# Designing a minibinder for a bacterial UBC core domain-containing protein

The target is a UBC core domain-containing protein from Bacteria.

Target sequence: MSLLPSADRRYLAGRGLEYREVTDGAQRGVILTGFRLPSAKYQVDAASILILLPSGYPDVAPDMFYALPWLQLVPAQRYPKAADQPVQFEGHRWQRWSRHNTSWRPGVDGLSTMLKRVEQALLEAA

Starting minibinder: SKMSEEEKEKLRKKIEEQIEKIKKNPKNEELHDEFLRLAVKAQQSSAEMALEIFRKYGSDPALIEDVNIHQAAVEGVKKGMSIDEAVKYARKQ

Backbone model:
């Protein structure tokens, strides 16, 4: 049984993104695997990105995203601001990226919206 | 740097061989500890080589946790720990 709306699955397929739908107890989400990172910004070139789906998704926005491995800025070798706290999911301690956006349009926004926010955060992180 | 280009190439090959061992048996902690010791040694001699290794291999599912442990172990060595001590310390973080 799929956790994702059809529009989200079409979006992910259209971008050629590898992903899996996941649960851990009451938490539901999607993990993007091999997600490409901004060139030369982090200590790795790709990461797994977890997006947890809140109750009422897609009418309710996902809030944060999570990375594995934990991402450090290069050359500084430190975690970005508001990206230094863990969350336990699927047997791993994921790096929580605390980013907040107050606009979400039920019936319009979905993973395409959320992934643009993830990409912007990874690009702008300091 | 104390390491010659020949020593660096030998270390790089040894690290790549260790990564292949891990991929064949990814839950064997001793294999990961040896990789971590080699990667810390690489960091001490050539931060560029260590970075190249992690950019090429660090997104592999078998090595995801090692990326975090390595960074903490490098900090341990900077504080005066031996490489062995630093890896053990880093695992507990």
């Amino acid at each position: 049984m799929s956790l994702l709306p059809s529009a989200d699955r079409r979006y992910l397929a259209g971008r050629g993104l590898e992903y899996r739908e996941v649960t851990d107890g009451a938490q539901r989400g999607v993990i993007l695997t091999g997600f490409r990172l901004p060139s030369a910004k982090y200590q790795v070139d790709a990461a797994s990105i977890l997006i947890l789906l809140p109750s009422g998704y897609p009418d309710v926005a996902p809030d944060m995203f999570y990375a594995l491995p934990w991402l450090q800025l290069v050359p500084a070798q430190r975690y970005p601001k508001a990206a230094d706290q863990p969350v336990q999911f699927e047997g791993h301690r994921w790096q929580r990226w605390s980013r907040h956006n107050t606009s979400w349009r039920p019936g319009v926004d979905g993973l395409s919206t959320m992934l643009k926010r993830v990409e912007q955060a990874l690009l702008e992180a300091a | 740097s104390k390491m010659s280009e020949e020593e660096k190439e030998k270390l790089r090959k040894k690290i790549e061989e260790q990564i292949e061992k891990i991929k064949k048996n990814p839950k064997n902690e001793e294999l990961h500890d040896e990789f971590l010791r080699l990667a810390v040694k690489a960091q001490q001699s050539s931060a560029e080589m260590a970075l190249e290794i992690f950019r090429k291999y660090g997104s592999d599912p078998a090595l995801i946790e090692d990326v975090n442990i390595h960074q903490a172990a490098v900090e341990g060595v900077k504080k005066g720990m031996s490489i062995d001590e630093a890896v053990k310390y880093a695992r507990k973080q």

All structures and binding outcomes here are computed predictions rather than measurements.

## Binder helices 3 and 4

Q: Trial 1 applies p.Ile64Ser + p.Gln71Asn to helix 4 of the starting design. What happens?

A: The pair is predicted to strengthen binding greatly. The starting design has no reliable placement on the target, but now binder Ser64 rests against target Leu68, and binder Asn71 hydrogen-bonds to target Gln43 and Tyr79. Shorter side chains may let the helix approach more closely, though neither substitution is tested alone. This variant becomes the template, the best design so far, on which further trials build.

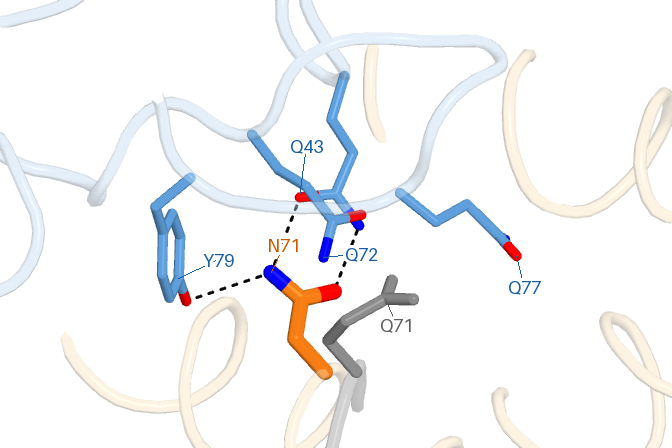
Binder p.Gln71Asn near target Gln43, Gln72, Gln77 and Tyr79, with the old side chain gray, the new one orange and target residues blue, as in the other close-ups. The close-ups each come from a single predicted structure, whose polar contacts are dashed; the text counts only contacts that most of the models share.

Q: How does trial 2 fare, with p.Leu51Arg + p.Glu65Ser + p.Asn71Phe?

A: It is expected to be a much weaker binder and cannot be placed with confidence. In the template, Leu51 on helix 3 lies against target Gln43, and Glu65 on helix 4 hydrogen-bonds to target His92. Arginine adds charge at a packing position, serine shortens the reach toward His92, and phenylalanine cannot make the side-chain hydrogen bonds of Asn71. Any of these could be responsible, and the template stays.

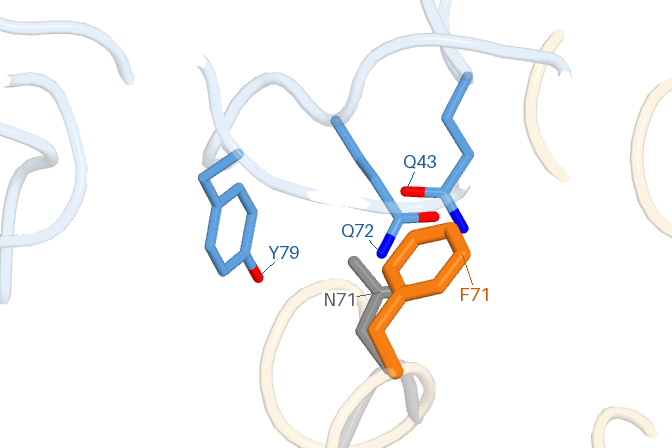
Binder p.Asn71Phe, overlaid on the earlier pose, near target Gln43, Gln72 and Tyr79.

Q: What follows from p.Leu51Phe + p.Arg55Leu + p.Glu75Leu in trial 3?

A: These substitutions are predicted to weaken binding sharply, leaving no dependable pose, and are dropped. Binder Arg55, on helix 3, hydrogen-bonds to the backbone of target Ala40 and Tyr42 and lies against Ala40 and Val44. Leucine has no side-chain donor for those carbonyls, a plausible cause, but the bulkier Phe51 may also contribute. Binder Glu75 has no lasting target contact to lose.

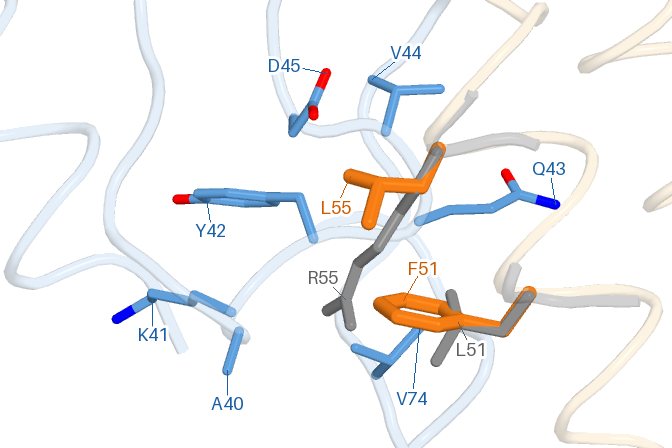
Binder p.Arg55Leu + p.Leu51Phe, overlaid on the earlier pose, near target residues Ala40 to Asp45 and Val74.

Q: Trial 4 spans helices 2, 3 and 4 with p.Gln43Asn + p.Phe54Leu + p.Ser64Gln. What is the effect?

A: The variant is expected to be a weaker binder. Binder residue 43 still only grazes target Gln77, while Leu54 sits more firmly on target Gln43 than phenylalanine does. Binder Gln64 adds hydrogen bonds to target Ser48 and the Leu68 backbone, and touches Pro69. However, binder Asn71 loses its bond to target Gln43, which may outweigh those gains. The template is retained.

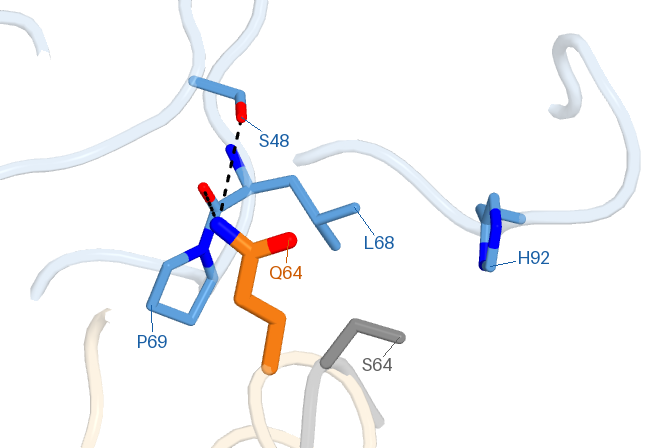
Binder p.Ser64Gln near target Ser48, Leu68, Pro69 and His92.

Q: What does p.Phe54Ser, on helix 3, do alone in trial 5?

A: It is predicted to weaken binding greatly and is discarded. Binder Phe54 merely brushes target Gln43 and Val44, whereas serine hydrogen-bonds to the Gln43 backbone. Binder Gln43 also gains a bond to target Gln77, but the bond from binder Asn71 to target Gln43 disappears again. The aromatic ring may matter mainly by supporting the binder's helices, a role that serine and even leucine might fill less well.

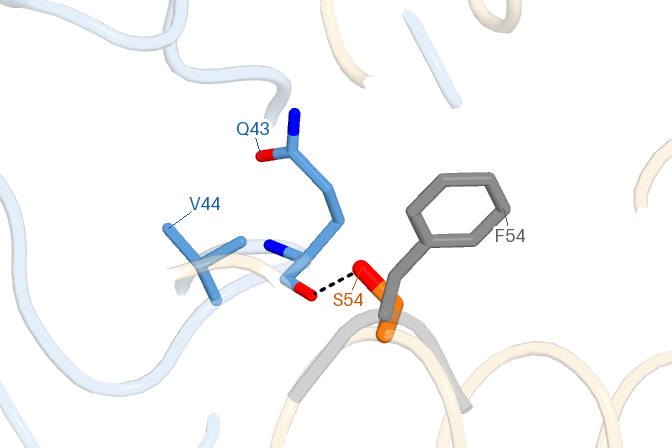
Binder p.Phe54Ser near target Gln43 and Val44.

## Around target Trp70, Tyr79 and His92

Q: Trial 6 makes one substitution in helix 4, p.Asn68Thr. How does it compare with the template?

A: It is predicted to strengthen binding. Like asparagine, binder Thr68 leans on target Trp70, but it also hydrogen-bonds to that residue's backbone. Binder Asn71 now bonds to the Trp70 backbone too, and binder Val67 settles against target Gln43 and Val44. Threonine's compact pairing of hydroxyl and methyl groups appears to seat the helix better. This is the new template.

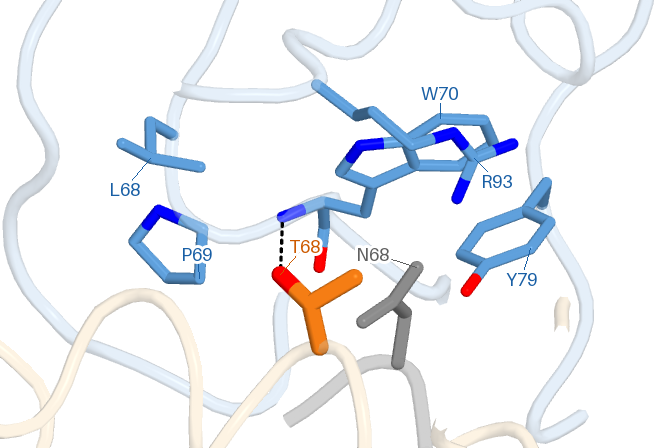
Binder p.Asn68Thr near target Leu68, Pro69, Trp70, Tyr79 and Arg93.

Q: What comes of p.Phe35Leu + p.Glu65Tyr + p.Asn71Tyr in trial 7?

A: A far weaker binder is expected, with no trustworthy pose, so the template stands. Binder Asn71 fits against target Gln72 and Tyr79 while bonding to Gln43, Tyr79 and the Trp70 backbone, and a tyrosine ring is probably too large there. The other tyrosine removes the carboxylate facing target His92. Binder Phe35, on helix 2, makes no steady target contact but could matter to the fold.

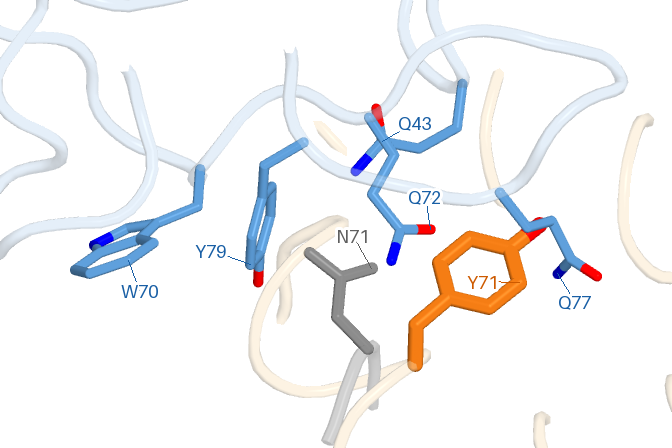
Binder p.Asn71Tyr, overlaid on the earlier pose, near target Gln43, Trp70, Gln72 and Tyr79.

Q: And p.Glu65Tyr + p.Asn71Gln, in trial 8?

A: This pair is predicted to weaken binding severely, again without a credible placement, and is set aside. Glutamine, the starting residue at binder position 71, keeps the amide but adds a methylene, which may misalign it with target Gln43 and Tyr79. Since the carboxylate of binder Glu65 is also gone, length alone cannot be blamed.

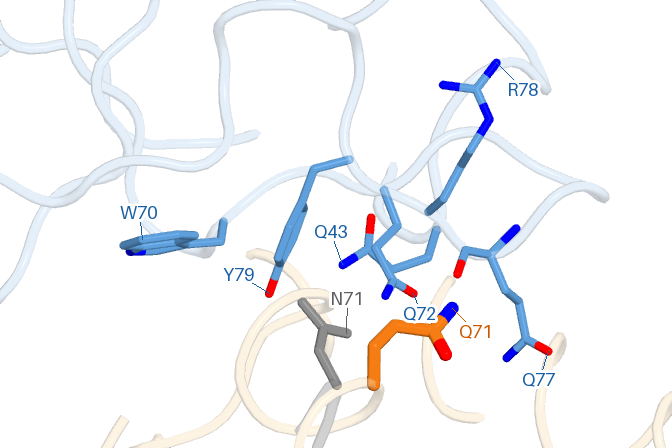
Binder p.Asn71Gln, overlaid on the earlier pose, near target Gln43, Trp70, Gln72 and Tyr79.

## Across the binder's face

Q: Trial 9 combines p.Gln43Ala + p.Arg55Asn + p.Gln93Trp. What is the result?

A: The variant is expected to be a much weaker binder, and its position on the target is unresolved. In this template Arg55 forms a salt bridge with target Asp45 alongside its backbone bonds, and asparagine lacks both its charge and its reach. That seems the likeliest cause, since binder Gln43 only skims target Gln77, and binder Gln93, at the chain's end, bonds to target Arg93 through its own backbone. None is kept.

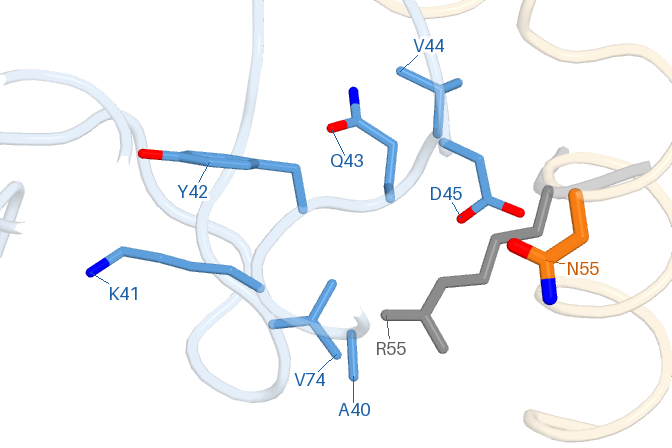
Binder p.Arg55Asn, overlaid on the earlier pose, near target residues Ala40 to Asp45 and Val74.

Q: How does helix 4 respond to p.Asn71Asp + p.Glu75Lys in trial 10?

A: The pair is predicted to weaken binding substantially and is not adopted. Binder Asp71 keeps contact with target Gln43 and Gln72 but loses Tyr79 and the Trp70 backbone. Aspartate matches asparagine in size, yet it is charged and cannot donate a side-chain hydrogen bond, which may explain the loss. Binder Lys75 only brushes target Gln72 and Gln77, though its charge reversal could contribute.

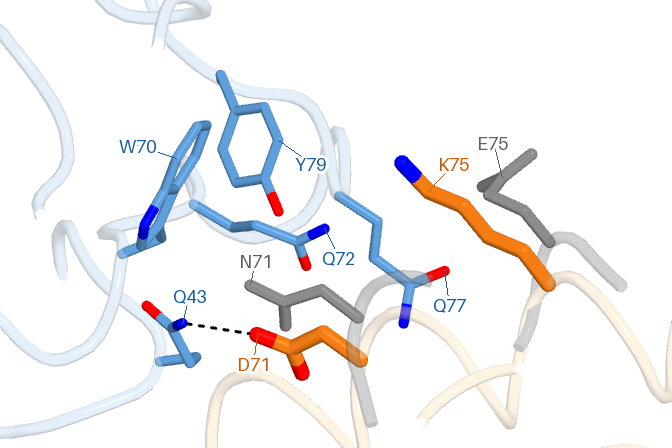
Binder p.Asn71Asp + p.Glu75Lys near target Gln43, Trp70, Gln72, Gln77 and Tyr79.

Q: Trial 11 tests p.Glu65Trp + p.Lys78Glu, also in helix 4. What happens?

A: A large weakening of binding is predicted, and no reliable pose emerges. Binder Glu65 lies against target His92 and hydrogen-bonds to it, an arrangement that a bulky indole is unlikely to reproduce. Binder Lys78 has only a glancing contact with target Gln77, making position 65 the likelier cause. The template is unchanged.

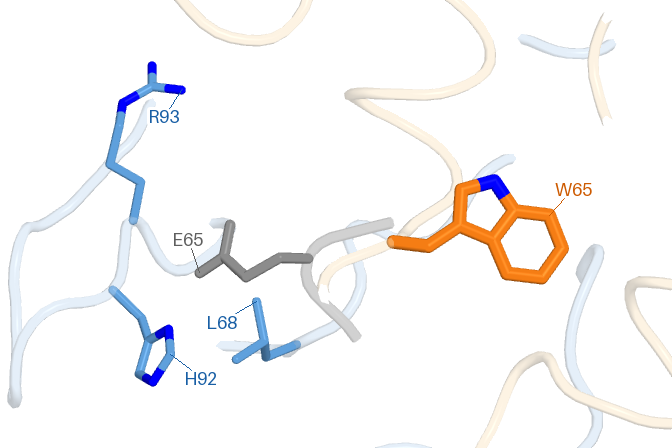
Binder p.Glu65Trp, overlaid on the earlier pose, near target Leu68, His92 and Arg93.

Q: What do the tyrosines of p.Gln43Tyr + p.Glu65Tyr do in trial 12?

A: They are predicted to weaken binding greatly and are rejected. Binder Tyr43 gains a hydrogen bond to target Gln77, but binder Tyr65 loses the bond to target His92 and scarcely reaches it. With Asn71 intact here, this adds to the evidence that position 65 prefers glutamate, although Tyr43 may carry its own cost.

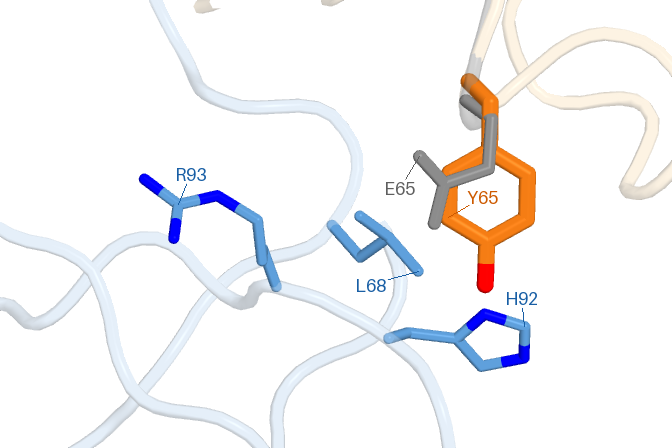
Binder p.Glu65Tyr near target Leu68, His92 and Arg93.

Q: Trial 13 enlarges side chains on helices 3 and 4 with p.Leu51Phe + p.Val67Ile. How does it fare?

A: It is expected to be a far weaker binder, so the template remains. Binder Phe51 keeps target Val74 but loses Gln43, while binder Ile67 keeps target Pro69 but loses Gln43 and Val44. Binder Arg55 and Asn71 also lose their bonds to the backbones of target Tyr42 and Trp70, respectively. The extra bulk may wedge the surfaces apart.

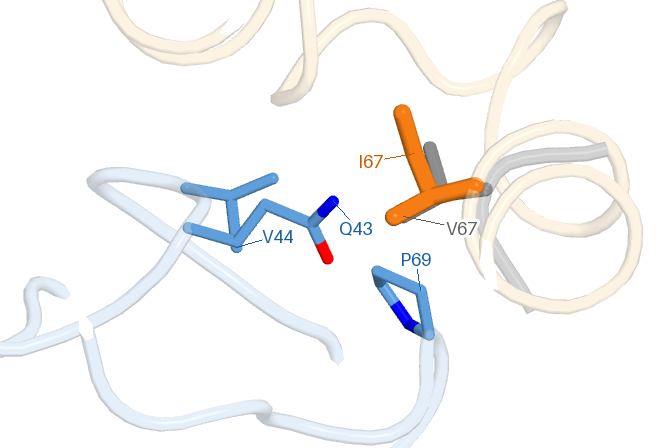
Binder p.Val67Ile near target Gln43, Val44 and Pro69.

## The helical bundle and the loop facing target Ala46

Q: What is the effect of trial 14, p.Lys8Arg + p.Leu31Ala + p.Glu52Gln, in helices 1, 2 and 3?

A: The combination is predicted to strengthen binding and becomes the template. None of these positions touches the target steadily, before or after, so their contacts do not explain the result. Elsewhere, binder Ser59 gains a hydrogen bond to the backbone of target Ala46, and binder Ser64 now meets target Pro69. An indirect effect on helix packing or charge is possible, but no single substitution can be credited.

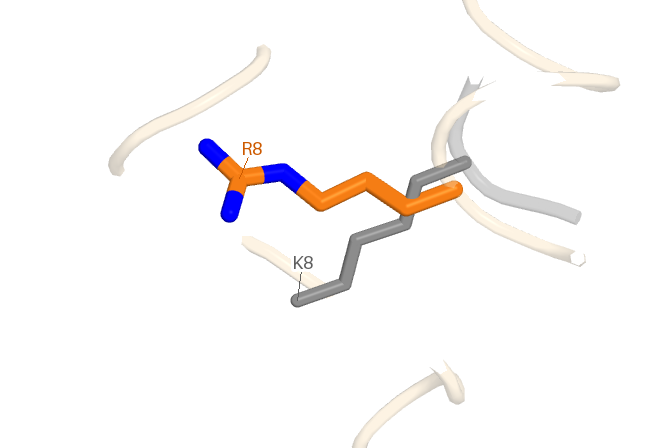
Binder p.Lys8Arg, with no target residue close enough to be drawn.

Q: What follows from p.Phe54Tyr + p.Val67Ile + p.Thr68Ile in trial 15?

A: The variant is expected to be a much weaker binder and is dropped. Binder Tyr54 stays marginal to the interface, and Ile67 again loses target Gln43. Binder Ile68 touches target Trp70 and Arg93 but has no hydroxyl for the Trp70 backbone. Binder Glu65 trades its bond to target His92 for a salt bridge with Arg93, and binder Arg55 regains one with target Asp45, while Ser59 and Ser64 lose packing on target Ala46 and Pro69. The salt bridges apparently cannot offset a poorer fit.

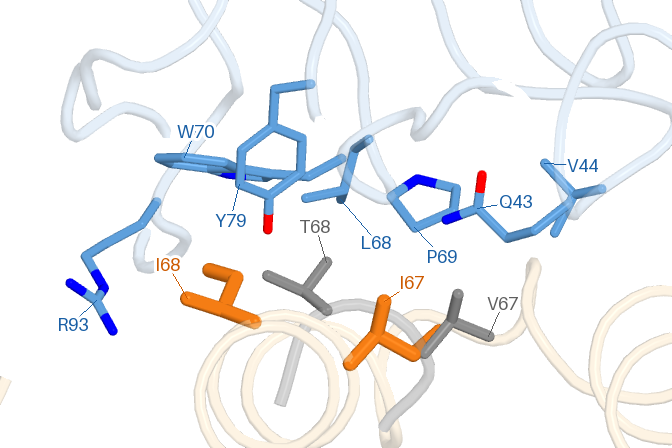
Binder p.Thr68Ile + p.Val67Ile near target Gln43, Val44, Pro69, Trp70 and Arg93.

Q: Trial 16 places p.Ser59Met in the loop between helices 3 and 4. What does it do?

A: It is predicted to weaken binding, so serine stays. Methionine still contacts target Ala46 but gives up the hydrogen bond to its backbone. Binder Gln43 loses its bond to target Gln77, Val67 its contact with target Gln43, and Thr68 its bond to target Trp70. Binder Phe54 moves against target Gln43 and Arg55 pairs with target Asp45, suggesting that the larger side chain shifts the whole pose.

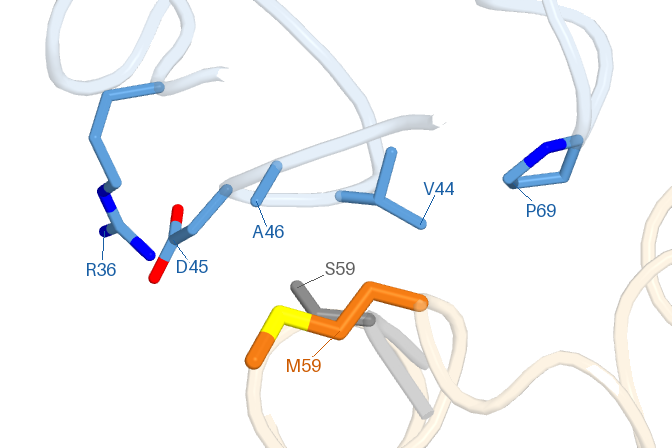
Binder p.Ser59Met near target Val44, Asp45, Ala46 and Pro69.

Q: How does trial 17 turn out, with p.Leu51Val + p.Asn71His + p.Glu75Lys?

A: A much weaker binder is expected, and the template holds. The shorter binder Val51 hardly reaches target Gln43 and Val74. Binder His71 stays against target Gln72 and Tyr79 and bonds to Gln72, but loses the bonds to Gln43, Tyr79 and the Trp70 backbone. Binder Lys75 has no lasting contact, and Phe54 edges onto target Gln43. The losses at 51 and 71 probably both matter.

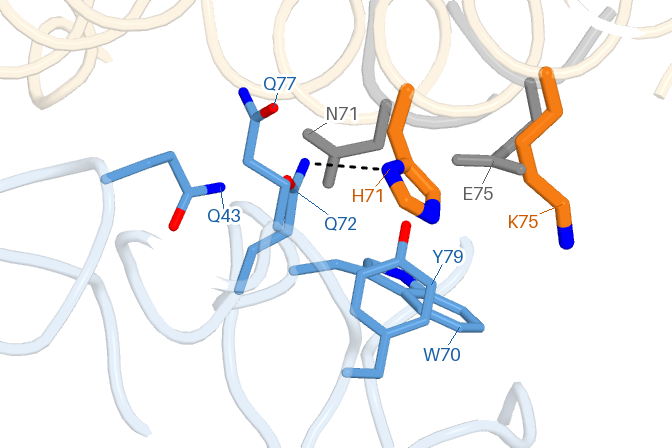
Binder p.Asn71His + p.Glu75Lys near target Gln43, Trp70, Gln72, Gln77 and Tyr79.

## What this target wants from a binder

The best design overall comes from trial 14 and carries p.Lys8Arg + p.Leu31Ala + p.Glu52Gln + p.Ile64Ser + p.Asn68Thr + p.Gln71Asn. It has a confidently modelled interface and is expected to be a far stronger binder than the starting design.

Final sequence: SKMSEEEREKLRKKIEEQIEKIKKNPKNEEAHDEFLRLAVKAQQSSAEMALQIFRKYGSDPALSEDVTIHNAAVEGVKKGMSIDEAVKYARKQ

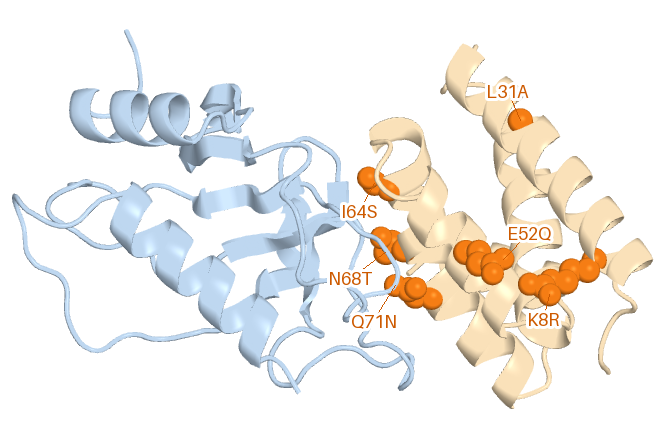
The final complex, with the target pale blue, the binder pale orange and side chains that differ from the start as orange spheres.

The predictions favor compact polar side chains along binder helix 4: Asn71 for target Gln43, Tyr79 and the Trp70 backbone, Thr68 for Trp70, and Ser64 against Leu68 and Pro69. They also favor binder Glu65 facing target His92, Arg55 reaching the backbone of target Ala40 and Tyr42, and Ser59 bonding to that of target Ala46. Binder Gln43 and Gln93 add peripheral bonds to target Gln77 and Arg93.

Nonpolar residues appear to need the right size: binder Leu51 against target Gln43 and Val74, Val67 against target Gln43 and Pro69, and Phe54 despite its light contact. Only positions 54, 59 and 68 are tested alone, so the other preferences are less certain.

The predictions argue against aromatic rings at binder positions 51, 65 and 71, a negative charge at 71, a shorter side chain at 55, and extra bulk at 59, 64 or 67. They favor preserving the existing hydrogen bonds, especially those to the target's backbone, over adding new contacts at their expense.